Mutating a nanobody against a Bacteroidota antibiotic biosynthesis monooxygenase

The target was an antibiotic biosynthesis monooxygenase from Bacteroidota: MVIRVVRMYFKEEHVEDFLKLFDETKDQIRNFEGCQHLELLQDNGQEHILTTYSYWKDLKSLDRYRHSALFMEVWSQMKKYFAAKPIAFSCTKLVEVEGQKAEPQEKA

The starting nanobody (VHH), numbered sequentially along the chain, was: QLQLVESGGGLVQAGGSLRLSCTASGSTFNMGWFRQGPGKEREFVAVIYRLGGGTYYVDSVKGRFTISRDNAKNTLYLQMNSLKSEDTAVYYCAADENDSSYLDYWGKGTRVTVSS

Computed backbone of the complex, before any changes:
Amino acid sequence: MVIRVVRMYFKEEHVEDFLKLFDETKDQIRNFEGCQHLELLQDNGQEHILTTYSYWKDLKSLDRYRHSALFMEVWSQMKKYFAAKPIAFSCTKLVEVEGQKAEPQEKA
Amino acid sequence: QLQLVESGGGLVQAGGSLRLSCTASGSTFNMGWFRQGPGKEREFVAVIYRLGGGTYYVDSVKGRFTISRDNAKNTLYLQMNSLKSEDTAVYYCAADENDSSYLDYWGKGTRVTVSS
């Protein structure tokens, strides 16, 4: 499993254009072969900064998506909306820490 | 700032071969080739991904062109075989610093002319 993070910096006047584009395409992306998860995140301090957070089966699945007609069309439109170049990277999960069961509270 | 310098362009007869090189001034992530023919817009030719080493080509060059890279030398290559007159263009090397696929560093280009 590959975790993919793409942090994008939009021109303020184009944030709504991107949100519309994402809304129109999100289901196709989420159901693309090998996609296991997709989220869109907004920066709490700067609303023009948006991040996609996704899981892919493997690097080959991600590469197939990046060379799909879907991705190429979406990305070419998104480039017009950027105020600065995006930052993107891929990760492997090394550790996942699960929540613990609540411990019985001791009386003070 | 990352700088990219292409070389290997020239005049070649149709059916011939050329090998383009592109040397980067520092570490790169993804790298690719684009070209701009006379009176045309710049078009994608090929890309090579750093992670996994996947390669992708525009349909018109599949089977004729091969992209490769040598990360130790910060160098990208394009082997161009069975050249056609429609391959005549200025060829540009492009790269990014991360896996964004936003290739925003560009060389000045190297001219390839394929004579009939």
């Amino acid at each position: 499993m590959v975790i993919r993070v793409v942090r994008m910096y939009f021109k303020e006047e184009h944030v709504e254009d991107f949100l519309k584009l994402f809304d129109e395409t999100k289901d196709q992306i989420r159901n693309f072969e090998g996609c296991q998860h997709l989220e869109l995140l907004q920066d709490n301090g700067q609303e023009h900064i948006l991040t996609t957070y996704s899981y892919w089966k493997d690097l080959k699945s991600l590469d197939r998506y990046r060379h799909s007609a879907l991705f190429m069309e979406v990305w070419s439109q998104m480039k017009k909306y950027f105020a600065a170049k995006p930052i993107a990277f891929s990760c492997t999960k090394l550790v996942e820490v699960e929540g613990q069961k609540a411990e019985p509270q001791e009386k003070a | 700032q990352l700088q990219l310098v292409e070389s290997g362009g020239g005049l070649v007869q149709a059916g011939g071969s050329l090998r383009l090189s592109c040397t980067a001034s520092g570490s790169t992530f993804n790298m690719g080739w684009f070209r701009q023919g006379p009176g045309k817009e710049r078009e994608f030719v090929a890309v090579i991904y750093r992670l996994g080493g996947g390669t992708y080509y525009v349909d018109s060059v599949k089977g004729r062109f091969t992209i490769s890279r040598d990360n130790a030398k910060n160098t990208l290559y394009l082997q161009m075989n069975s050249l056609k007159s429609e391959d005549t263009a200025v060829y540009y090397c492009a790269a990014d610093e991360n896996d964004s696929s936003y290739l925003d560093y560009w060389g000045k280009g190297t001219r390839v002319t394929v004579s009939s």

Every structure and binding outcome here was computed, and none was measured.

The first variant combined Y49Q in the binder's CDR2 loop with S100M in CDR3. The starting nanobody could not be placed reliably on the target, so neither old residue had assignable contacts. The variant was predicted to bind more weakly than the parent sequence. Its placement was also uncertain, and the effects of removing a ring and adding a flexible, nonpolar side chain could not be separated.

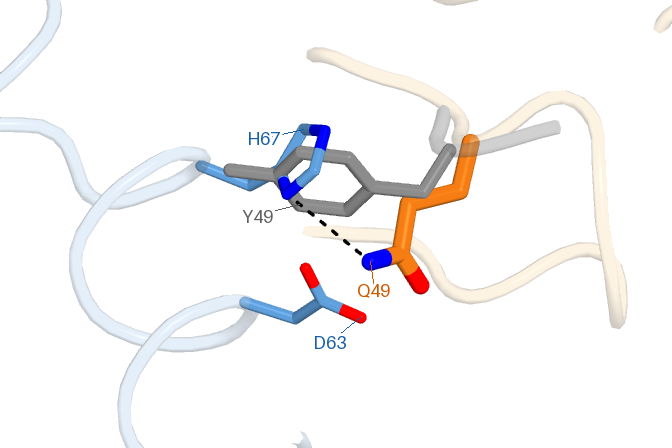
Y49Q near target D63 and H67, with the old binder overlaid on the new pose, the old side chain gray, the new one orange and target residues blue. These views use one predicted model apiece and draw its polar contacts as dashes; a bond that most other predictions lack is treated as absent in the text.

N98A removed a CDR3 amide whose partners were unknown. It was predicted to weaken binding. No dependable pose emerged, so contacts could not explain the result.

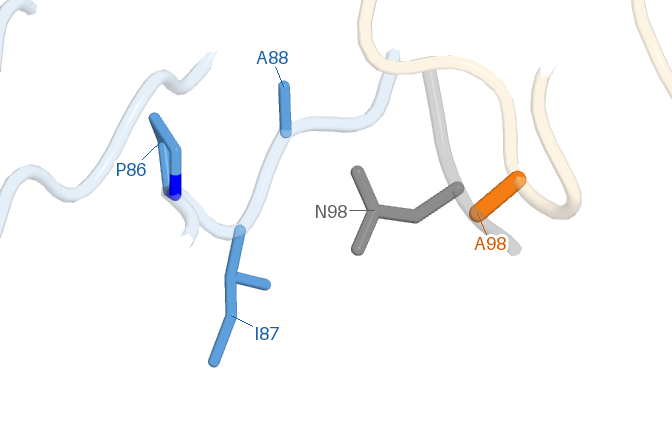
N98A beside target P86, I87 and A88.

S100Y replaced the small CDR3 serine, still without defined contacts, with a large aromatic residue. The mutation compromised predicted affinity, and the extra surface did not settle the binder into a clear position.

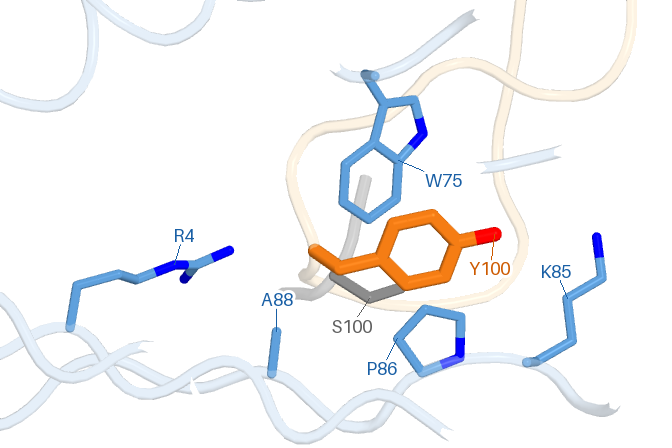
S100Y with target R4, W75, K85, P86 and A88.

The next variant paired S100Y with L51I, which moved a CDR2 side chain's branch point closer to the backbone. Neither old residue had known partners. In this binder, the pair reduced modelled binding, and the docking remained ambiguous.

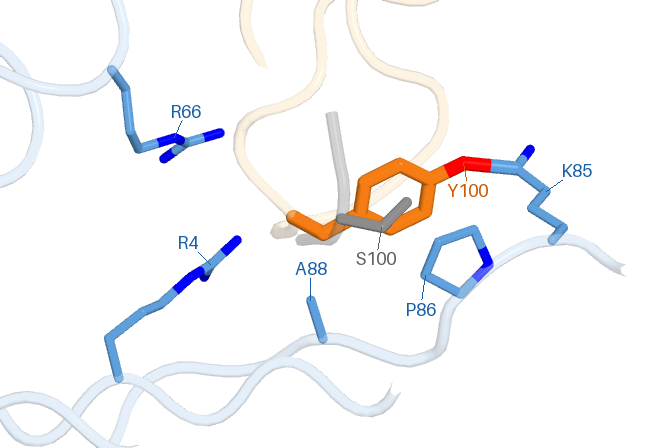
S100Y in the variant containing L51I, with target R4, R66, K85, P86 and A88.

S100R put a long, positively charged side chain in place of the same serine. Carrying it, the binder was expected to bind less well than the parent sequence. Again there was no trustworthy pose from which to read a cause.

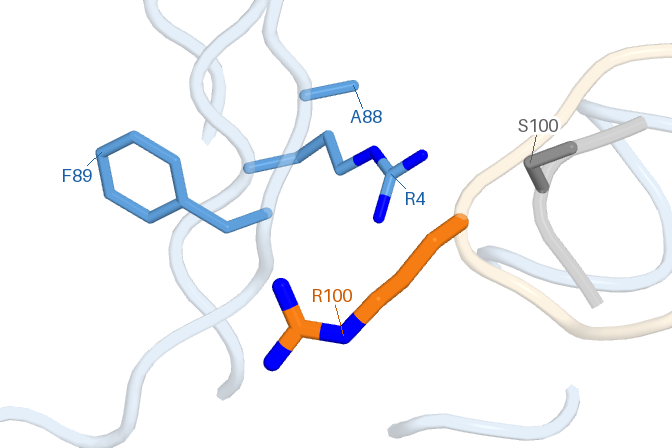
S100R near target R4, A88 and F89, with the old binder overlaid on the new pose.

N98G and S100Y together removed one CDR3 side chain and enlarged another, both at positions without established contacts. Predicted binding was weaker and the placement stayed unresolved, so the starting nanobody remained the parent sequence.

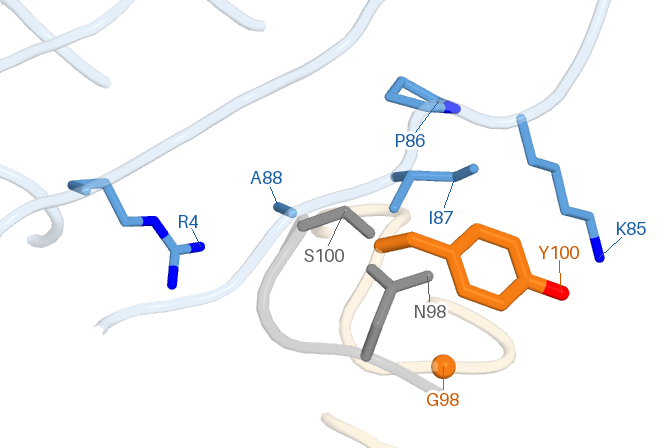
S100Y and N98G with target R4, K85, P86, I87 and A88.

S101G removed the side chain of the neighboring CDR3 serine, whose contacts were likewise unknown. It was predicted to strengthen binding greatly, and this variant became the parent sequence. The binder now had a well-defined pose, in which G101 only grazed target R66 and F71. With so little direct contact, the gain probably came from making room against these helical residues, or from a backbone conformation that glycine adopts more easily than serine.

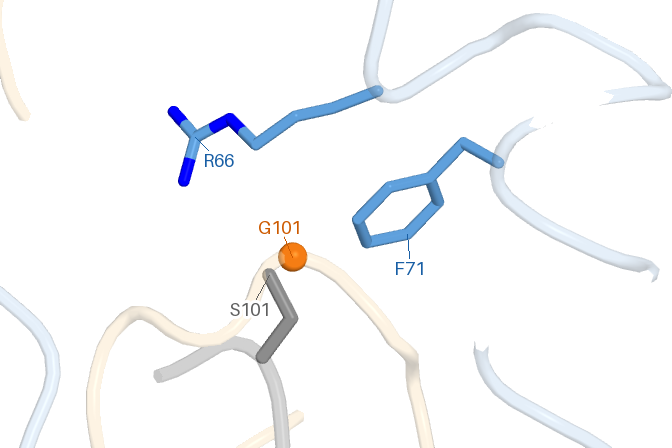
S101G beside target R66 and F71.

Y56V changed a tyrosine just past CDR2 that rested against target D63, R64 and H67 and hydrogen-bonded to the R64 backbone. The mutation severely compromised predicted affinity and was dropped. The binder could no longer be placed reliably. A short, branched valine probably could not cover the helix surface as the ring had, and it had no hydroxyl to offer.

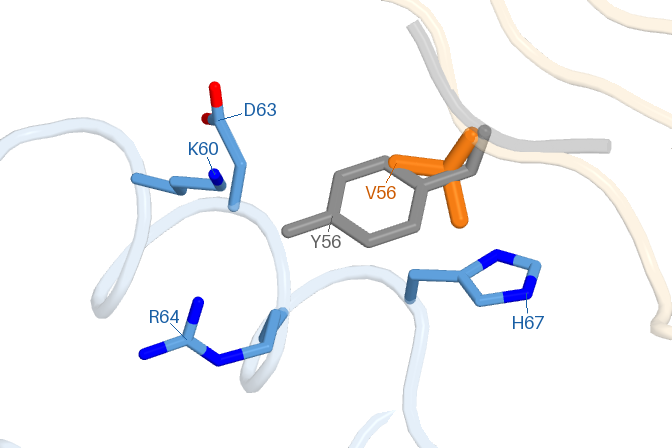
Y56V with target K60, D63, R64 and H67.

S100Y was then combined with Y105D, at the end of CDR3. In the parent sequence, S100 touched target W75, and Y105 hydrogen-bonded to target K85. The pair boosted modelled binding, and both mutations were carried forward. Y100 lay against target W75, P86 and A88 and hydrogen-bonded to the P86 backbone, while D105 made no lasting contact. Binder E97 lost its salt bridge to target K85, and binder N98 lost its hydrogen bond to the P86 backbone.

The ring's broader coverage of a nonpolar patch may have outweighed those losses, although the gain could not be assigned to either mutation. S100Y alone had ranked worse in the starting nanobody, so any benefit may have depended on binder G101 or D105.

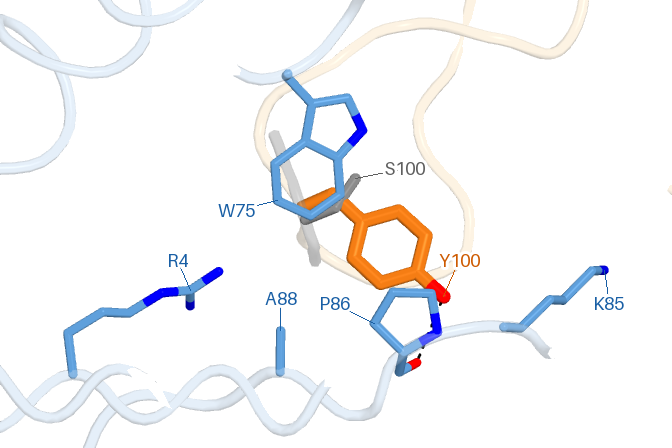
S100Y in the variant containing Y105D, with target R4, W75, K85, P86 and A88.

Y49H altered a CDR2 tyrosine that sat against target D63, R66 and H67 and hydrogen-bonded to the H67 backbone. With histidine there, predicted binding was greatly impaired relative to the parent sequence. The pose became uncertain, suggesting that the smaller, more polar ring could not reproduce tyrosine's packing or the reach of its hydroxyl.

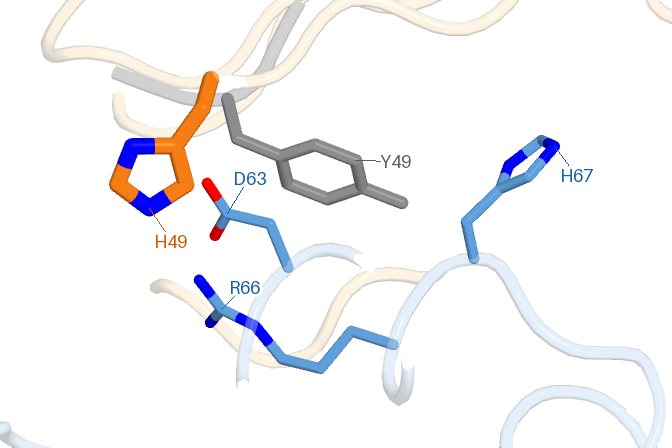
Y49H near target D63, R66 and H67, with the variant overlaid on the earlier design's pose.

G54S added a small polar side chain to a CDR2 residue whose backbone hydrogen-bonded to target D63. The variant was predicted to bind more tightly and became the new parent sequence. S54 kept that bond, added another through its side chain and packed against D63. Elsewhere, the backbone of binder G52 gained a hydrogen bond to target K60, while binder Y56 lost contact with target R64. A hydroxyl is a good donor to a carboxylate, so serine plausibly reinforced an existing anchor with little added bulk.

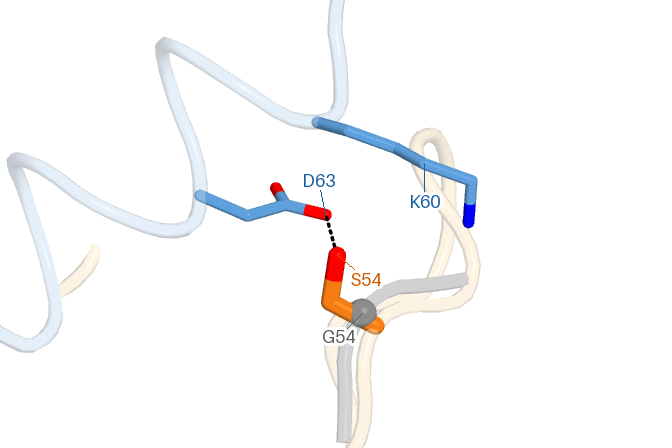
G54S beside target K60 and D63.

Y49F and G52T came together in CDR2. Y49 had packed against target D63, R66 and H67 and bonded to the H67 backbone, while G52 had made its backbone bond to target K60. The pair was predicted to weaken binding and was not kept. F49 still touched D63 and R66 but lost H67. T52 packed against target L59 and K60 and hydrogen-bonded to D63, while binder S54 lost all its D63 contacts and binder E97 regained its salt bridge to target K85. The missing tyrosine hydroxyl, threonine displacing S54 from D63, or both could have been responsible.

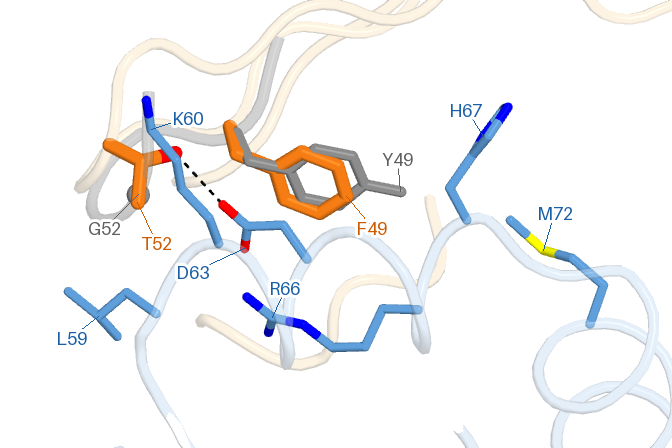
Y49F and G52T with target L59, K60, D63, R66, H67 and M72.

Y100N replaced the CDR3 ring that covered target W75, P86 and A88 and bonded to the P86 backbone. The mutation sharply compromised computed affinity. N100 retained both the bond and the packing at P86 but no longer reached W75 or A88. Binder Y102 shifted from target F71 and M72 toward F82, K85 and P86, and binder Y49 lost its bond to target H67. The hydrogen bond at position 100 was apparently insufficient alone, and the ring probably helped hold the surrounding loop in place.

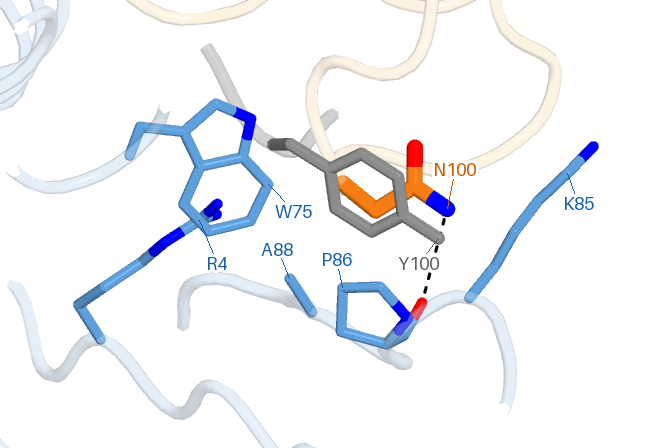
Y100N with target R4, W75, K85, P86 and A88.

Y56R exchanged the tyrosine resting on target H67 for a flexible, positively charged residue. In this binder, it greatly reduced predicted binding. R56 still touched H67, and the salt bridge from binder E97 to target K85 returned. However, binder G52 and S54 lost their backbone bonds to target K60 and D63, and binder Y100 lost target A88. Taken with the valine result, this suggested that the aromatic ring helped seat the binder on the helix. Repulsion from target K60 and R64 may have added to the cost.

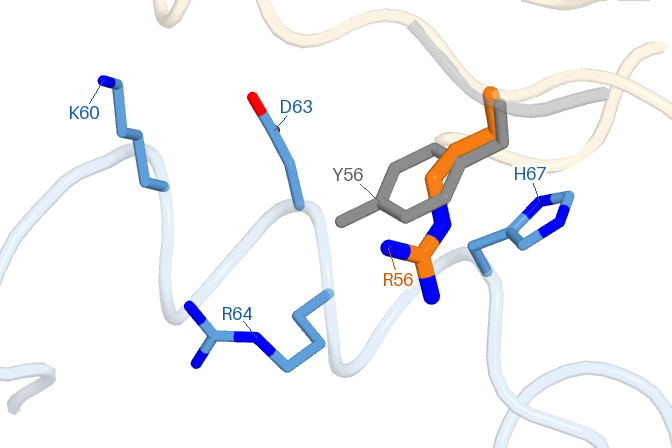
Y56R with target K60, D63, R64 and H67.

G101I placed a bulky, branched side chain where glycine had only brushed target R66, F71 and M72. Carrying it, the binder was expected to bind far less well than the parent sequence. I101 packed against R66 and F71, but hydrogen bonds disappeared from binder Y49 to target H67, from the binder D99 backbone to target R66, and from binder Y100 to target P86. Since serine had also fared much worse than glycine, this position probably needed glycine's small size or backbone freedom.

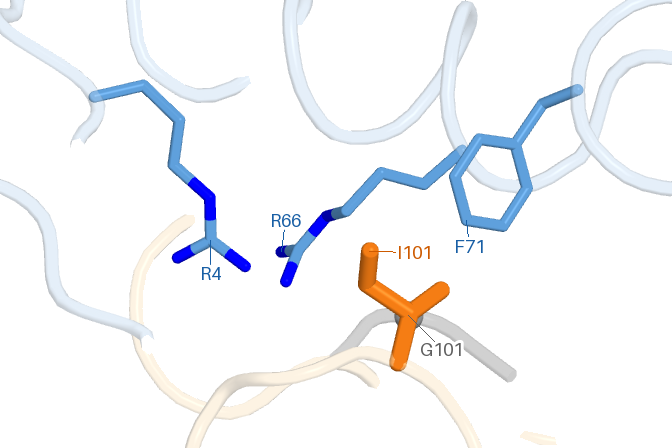
G101I beside target R4, R66 and F71.

G53F in CDR2 was combined with Y102H in CDR3. G53 had made only glancing contact with target K60 and D63, whereas Y102 had nestled among target F71, M72, W75, S76 and K79. The variant was predicted to bind far more weakly than the parent sequence, and it had no reliable pose. Phenylalanine may have distorted the glycine-rich turn, or histidine may have filled the largely nonpolar site poorly, but neither was tested alone.

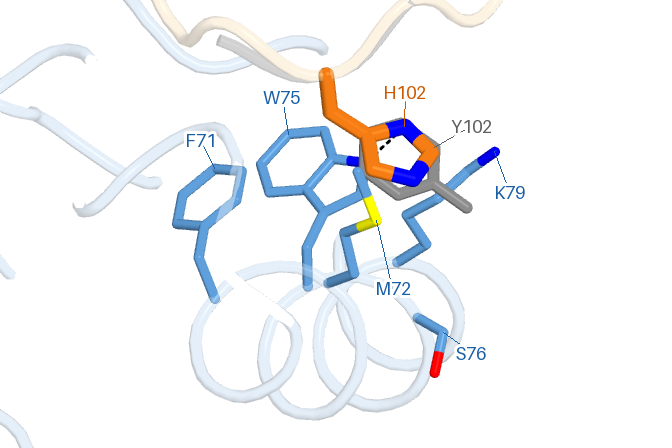
Y102H with target F71, M72, W75, S76 and K79.

The best design overall carried G54S, S100Y, S101G and Y105D. It had a confidently modelled interface and ranked far above the starting nanobody.

Its sequence was: QLQLVESGGGLVQAGGSLRLSCTASGSTFNMGWFRQGPGKEREFVAVIYRLGGSTYYVDSVKGRFTISRDNAKNTLYLQMNSLKSEDTAVYYCAADENDYGYLDDWGKGTRVTVSS

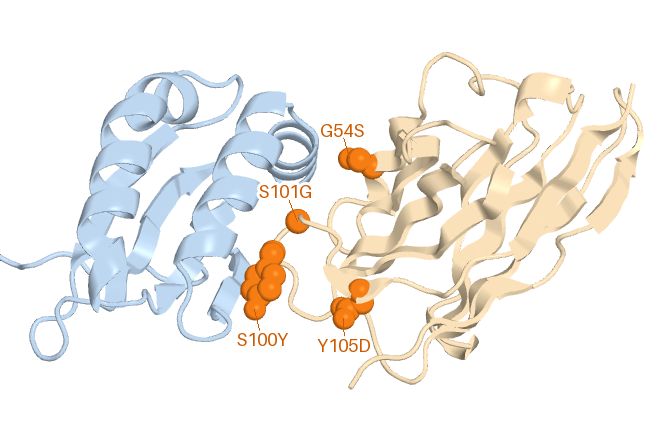
The final complex, with the target pale blue, the binder pale orange and side chains that differ from the start shown as orange spheres.

Against this target, the predictions favored tyrosines for packing, with small residues between them. Along the target helix from L59 to H67, they favored tyrosine at binder positions 49 and 56, both meeting H67, and a small hydrogen-bond donor at 54 facing D63. Binder F44 also touched H67, L51 covered L59, and the G52 backbone bonded to K60. In CDR3, they favored glycine at 101 and, in that setting, tyrosine at 100 over target W75, P86 and A88. Binder Y102 occupied the patch around target F71, M72 and W75. Acidic residues completed the modelled interface, with binder D99 pairing with target R4 and R66 and binder D104 with target K79, although neither was varied.

The predictions disfavored serine or isoleucine at binder position 101, and every tested replacement of the tyrosines at 49, 56 and 100. Added bulk at 52 or 53 and histidine at 102 were suspect too, though seen only in paired mutations. Extra local packing was a poor trade when it came with the loss of hydrogen bonds anchoring neighboring residues to the target helix.